# Varying a minibinder against a Tepidimonas nucleotidyltransferase domain protein

The target was a nucleotidyltransferase domain protein from Tepidimonas.

Target sequence: MLGAVLRYEVESMDRDDILDTLRRQRALLAERFGVRAIALFGSQARGDATPSSDIDLLVELDPAHRTLRNYFQLRDHLQQALGSPVDMSTPDALKPAIRHRVQSEAIYA

Starting binder sequence: MKVEIKRPLTEKEREELIEDIELLEAMKKTYLEKRKENGGNPKGGAYTYMTVVSLFKELIKKLNQ

All structures and binding effects here were computed rather than measured, and could be mistaken.

## Helix 2 and its neighbours

The first variant combined G45R and T51W. In the binder's loop, G45 had made a backbone hydrogen bond to target D87, while T51 on helix 2 had lain against target Y71 and bonded to M88 and S89. The pair badly hurt predicted binding. R45 formed a salt bridge with target D54 and W51 reached target V59 and L61, but the binder shifted and its A46 lost a backbone bond to target D87. The tryptophan may have been too large.

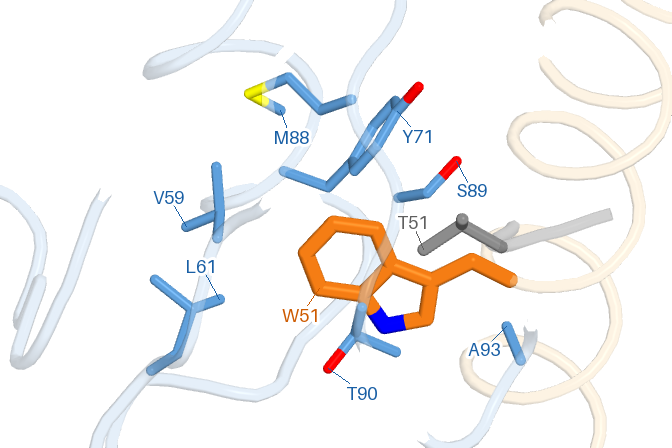
T51W, with the old side chain gray, the new one orange, and target residues including Y71, M88 and S89 blue. The close-ups each come from a single predicted structure, whose polar contacts are dashed; a bond that most other predictions lack is treated as absent in the text.

D20W and L55N replaced a helix 1 aspartate touching target L68 and a helix 2 leucine resting on target R66 and Y71. By the model's reckoning, this was a far weaker binder than the running best, still the starting design. No reliable pose emerged to explain why.

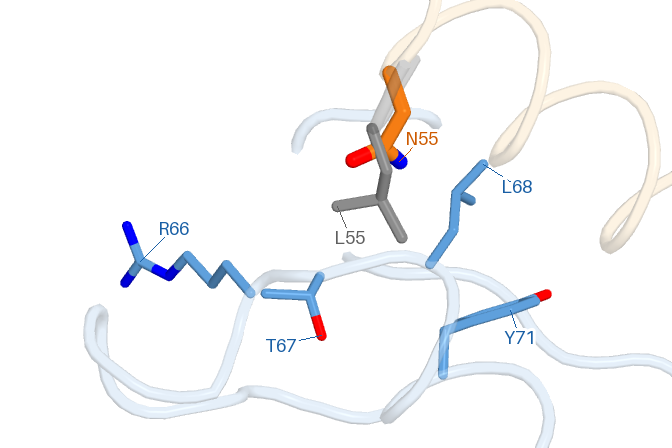
L55N beside target R66, L68 and Y71.

D20M changed the same aspartate, while Y47K removed a ring that had touched target F41, D56, D87, S89, L94 and I98. Together they left a much weaker predicted binder with no dependable pose. A charged lysine probably suited that partly hydrophobic patch poorly, though its effect was not isolated.

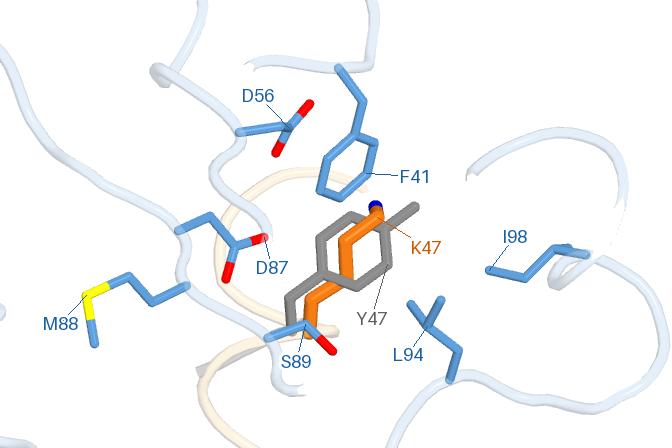
Y47K among target F41, D87, L94 and I98.

Next came E19D, shortening a side chain salt-bridged to target R69, and L55P, at the contact with target R66 and Y71. Predicted binding suffered greatly, and the binder could not be placed with confidence. Proline lacks a backbone NH and may have disrupted helix 2.

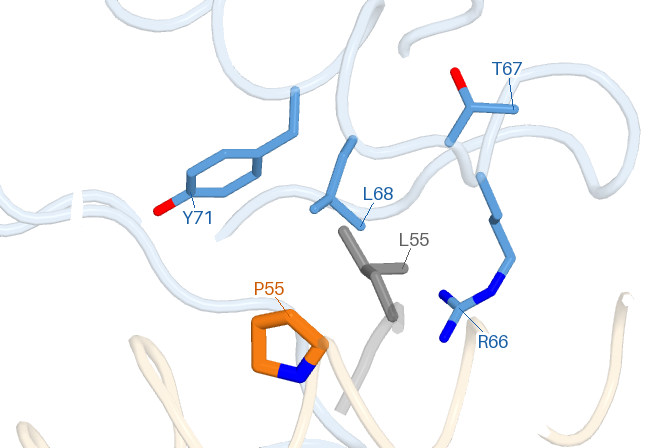
L55P laid onto the earlier design's pose, near target R66 and Y71.

Y47S and L55Y changed the ring against target F41 and I98 and the leucine against target Y71. The model judged this variant weaker than the running best. In a shifted pose, S47 bonded to target S89 and Y55 reached target L61 and T67, apparently too little to replace the broad contact of the lost ring.

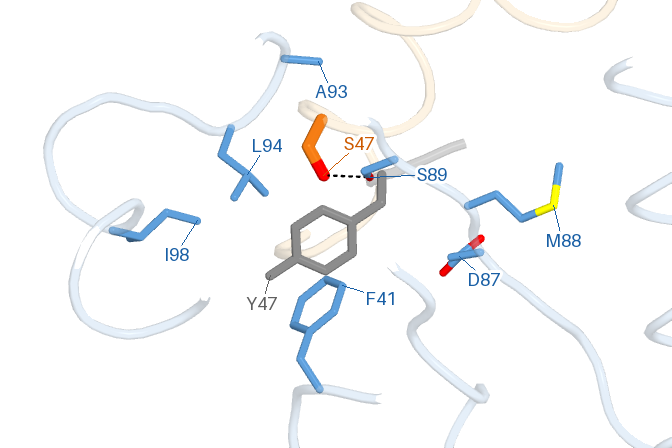
Y47S with target F41, S89, L94 and I98.

V52W and F56W enlarged a valine touching target L68, Y71 and F72 and a phenylalanine grazing L68. They left the binder weaker in prediction. W52 hydrogen-bonded to target Y71 and W56 stayed peripheral, while binder A46 and Y47 lost their backbone bonds to target D87. The added bulk may have displaced the start of helix 2.

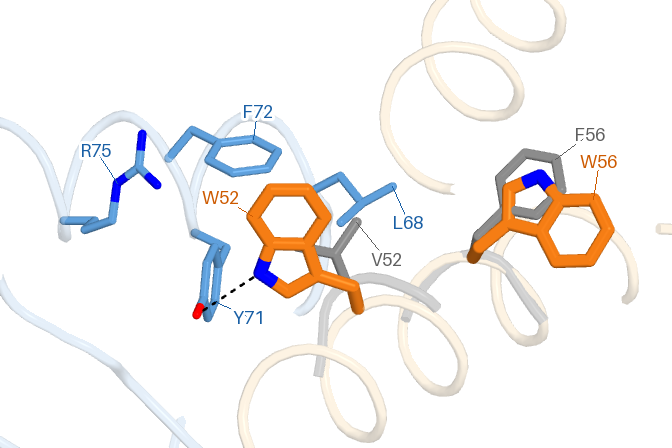
V52W and F56W near target L68, Y71 and F72.

## The loop and helix facing target D87

Consider D20M with G45A, changing the aspartate on target L68 and the glycine bonded to target D87. Computed binding fell sharply. With no trustworthy pose, contacts could not explain the loss.

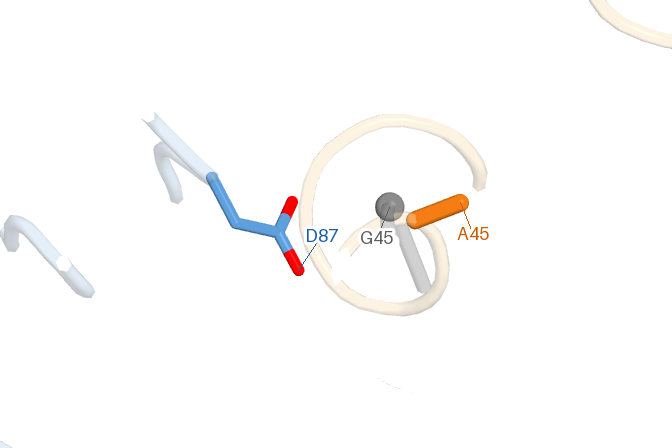
G45A beside target D87.

D20K reversed the charge beside target L68, and T48W replaced a threonine hydrogen-bonded to target Y71, D87 and the M88 backbone. The model rated this variant far below the running best and found no convincing pose. Tryptophan plausibly could not fit where the small hydroxyl had bonded.

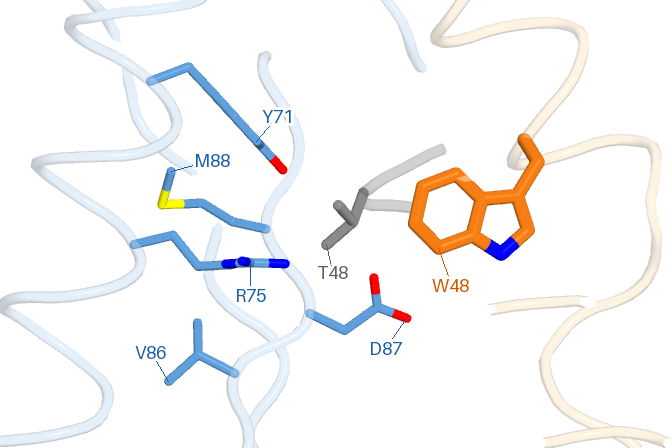
T48W laid onto the earlier design's pose, near target Y71, D87 and M88.

T48I removed that same hydroxyl, and F56I replaced the ring skimming target L68. These left a far weaker predicted binder of uncertain placement. Isoleucine branches like threonine but its side chain cannot hydrogen-bond, which may have contributed.

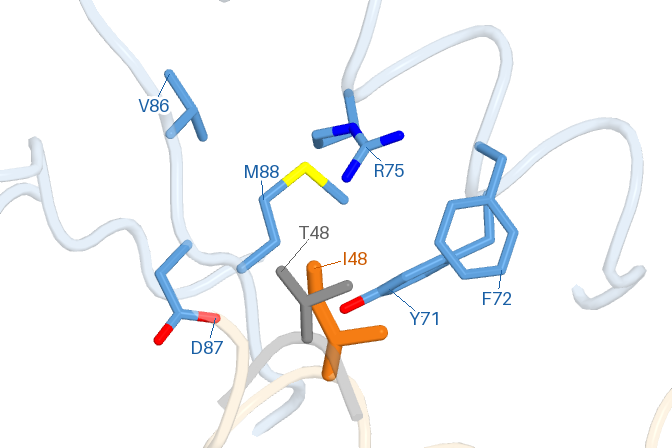
T48I among target Y71, F72, D87 and M88.

Then came G45H and V52Y, at the backbone bond to target D87 and the contact with target L68, Y71 and F72. Predicted binding hardly changed, and neither was kept. Y52 retained the valine's partners, while H45 only brushed target D54 and D87. Binder A46 and Y47 lost their backbone bonds to D87, perhaps offset by a new one from Y47 to target S89.

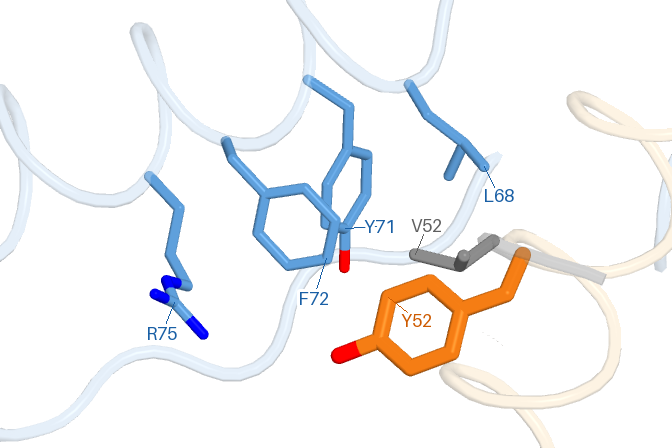
V52Y with target L68, Y71 and F72.

G45R returned at the D87-bonded glycine, now with T51N at the threonine bonded to target M88 and S89. By the model's estimate, this variant bound far more weakly. R45 bonded to target Q79 but approached the positive R75, N51 bonded to target T90, and binder T48 lost its bond to target Y71. Either the charge or the rearranged bonding could have been responsible.

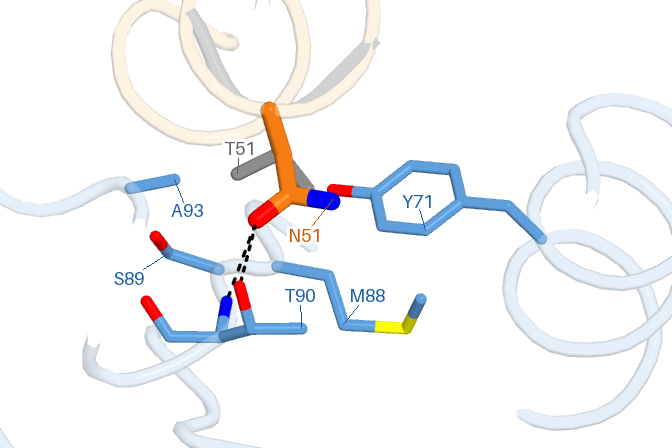
T51N beside target Y71, S89 and T90.

## Around target Y71 and F72

M27A and V52A trimmed a helix 1 methionine that scarcely reached target F72 and the valine on target L68, Y71 and F72. They left a far stronger predicted binder, which became the running best. Both alanines and binder T48 now sat against target F72, and binder K34 formed a salt bridge with target D54, although T48 left target Y71. Trimming both helices may have let them settle closer, but neither mutation was tested alone.

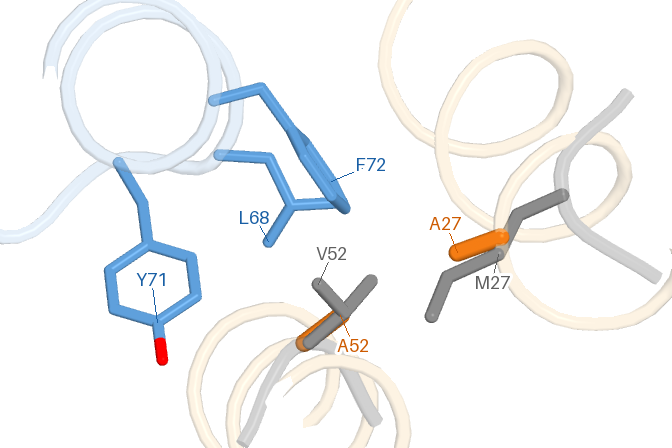
V52A and M27A with target L68, Y71 and F72.

On that background came D20W, beside target L68, and T51Q, replacing a threonine now bonded to target Y71 and S89. They severely hurt predicted binding. No credible pose remained, so the structural cause was unclear.

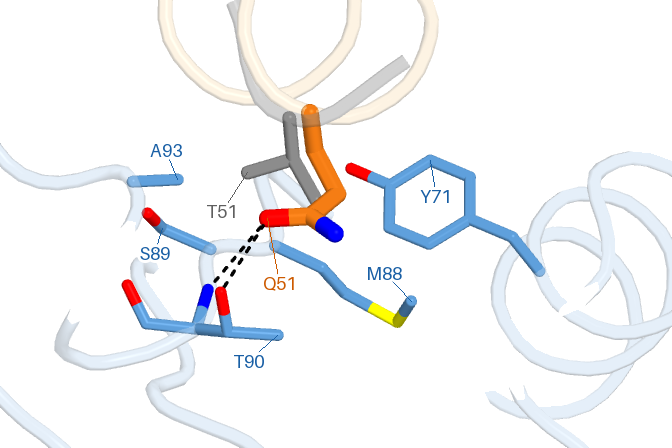
T51Q near target Y71, S89 and T90.

G44Y and T48Q altered a loop glycine grazing target D54 and D87 and the threonine bonded to target D87 and M88. The model found this variant about as good as the running best, which stayed in place. Y44 made no lasting contact, while Q48 lay against target Y71 and F72 and bonded to R75. A polar replacement could apparently find compensating partners.

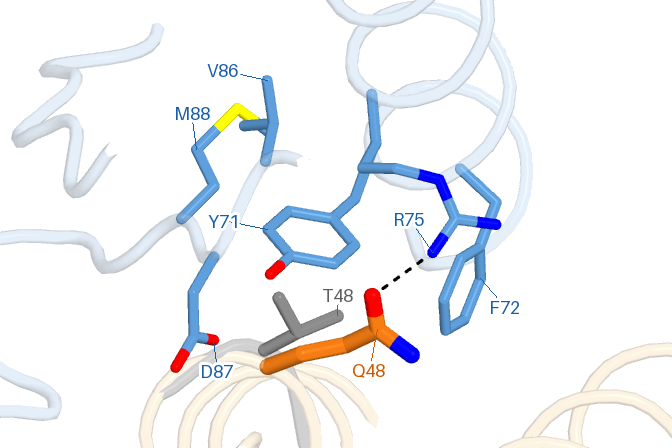
T48Q among target Y71, F72, R75 and D87.

## Helix 1 and the loop

D20S shortened the residue on target L68, and G45K replaced the glycine bonded to target D87. They left the binder stronger in prediction and joined the two alanines in the running best. S20 still touched L68, and K45 bonded to target Q79 and the V86 backbone despite the nearby positive R75. Binder E19 and F56 also settled against target R69 and L68, respectively. Closer seating, the new loop bonds or both may have helped.

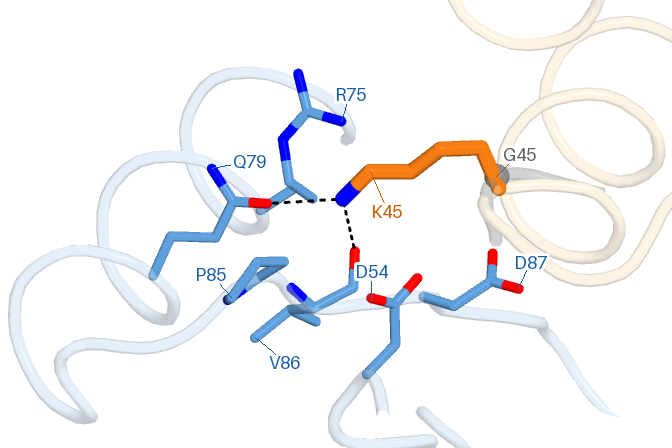
G45K with target R75, Q79, V86 and D87.

Take next S20M, at the serine on target L68, with A46N, whose alanine had made a backbone bond to target D87. Predicted binding dropped steeply. Both contacts survived, and binder E19 merely lost its packing against target R69, which hardly explained so large a fall.

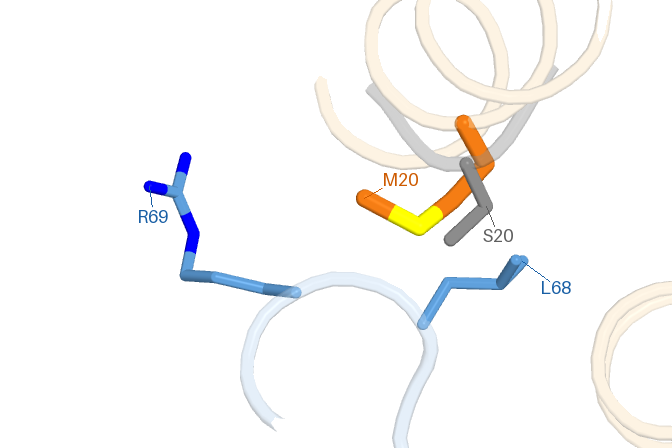
S20M beside target L68 and R69.

## The patch around target F41, L94 and I98

K45N replaced the lysine bonded to target Q79 and V86, and Y47F removed the hydroxyl from the ring on target F41, L94 and I98. By the model's reckoning, the variant roughly matched the running best, and it was not adopted. N45 bonded to target R75 and D87, while F47 kept the tyrosine's partners except target D56, suggesting that the ring mattered more than its hydroxyl.

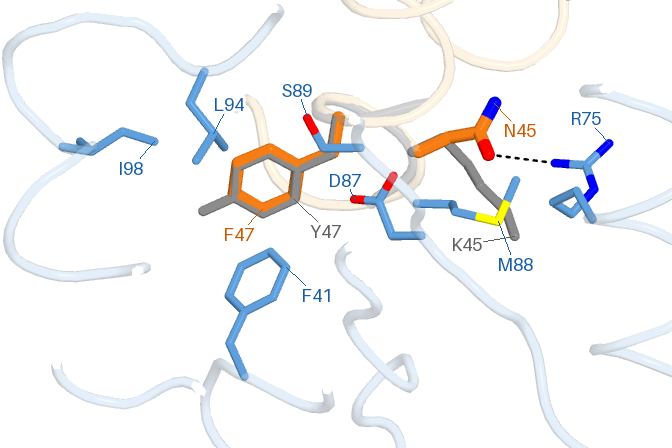
Y47F and K45N near target F41, R75, D87 and L94.

E16H changed a glutamate just reaching target T67, and Y47W enlarged the ring on that same patch. They left a much weaker predicted binder, with no reliable pose from which to apportion the loss.

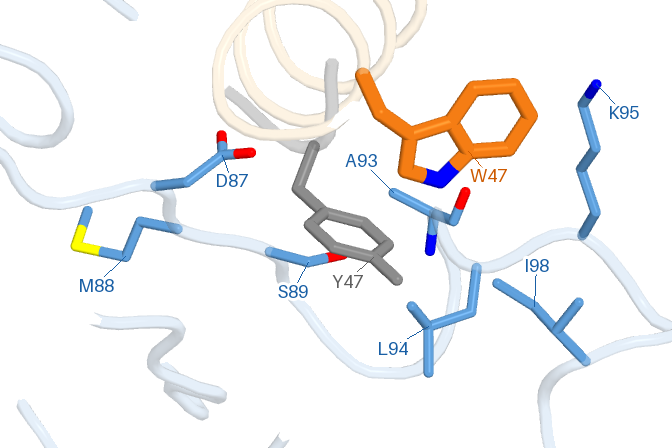
Y47W laid onto the earlier design's pose, near target D87, L94 and I98.

Y47W was also paired with T48M, replacing the threonine that touched target F72 and bonded to D87 and M88. This hurt predicted binding. W47 kept most of the ring's contacts and M48 still touched F72, but the threonine's side-chain bonds were gone, a plausible cause, and binder T51 lost contact with target A93.

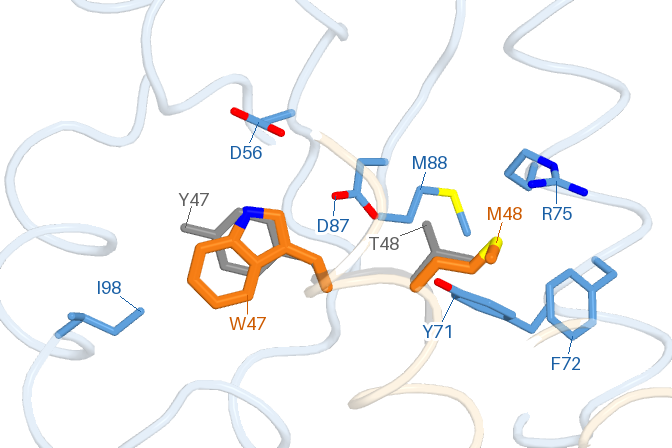
Y47W and T48M with target F72, D87, M88 and I98.

## The whole interface

The best design overall carried D20S, M27A, G45K and V52A, and was predicted to bind far better than the start, with a confidently modelled interface.

Final binder sequence: MKVEIKRPLTEKEREELIESIELLEAAKKTYLEKRKENGGNPKGKAYTYMTAVSLFKELIKKLNQ

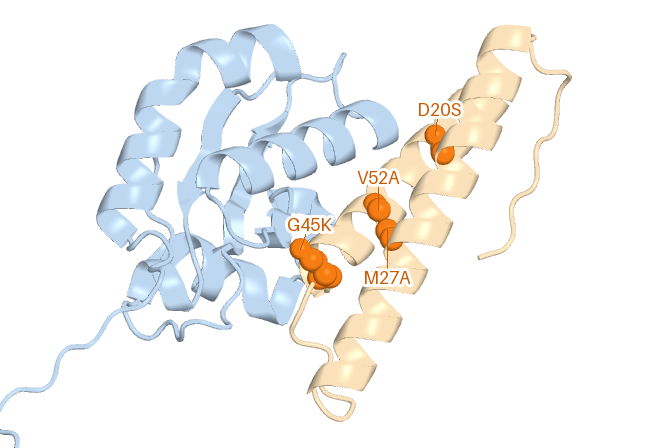
The final complex, with the target pale blue, the binder pale orange, and side chains differing from the start as orange spheres.

Because mutations came in pairs, single-position preferences remained inferences. The predictions favored an interface carried by binder helix 2, with backbone bonds from positions 46 to 48 to target D87. They favored tyrosine or phenylalanine at 47 against target F41, L94 and I98, a hydrogen-bonding threonine or glutamine at 48, threonine at 51 by target S89, and leucine at 55 on target R66 and Y71.

Around that core, they favored alanines together at 27 and 52 over target F72, although tyrosine at 52 was tolerated, and a small serine at 20 paired with lysine at the fairly permissive position 45. Binder E19 and E58 kept their salt bridges to target R69 and R66. The predictions went against variants with long or bulky residues at 20, lysine, serine or tryptophan at 47, hydrophobic residues at 48, larger residues at 51, or any of the tested replacements for leucine at 55.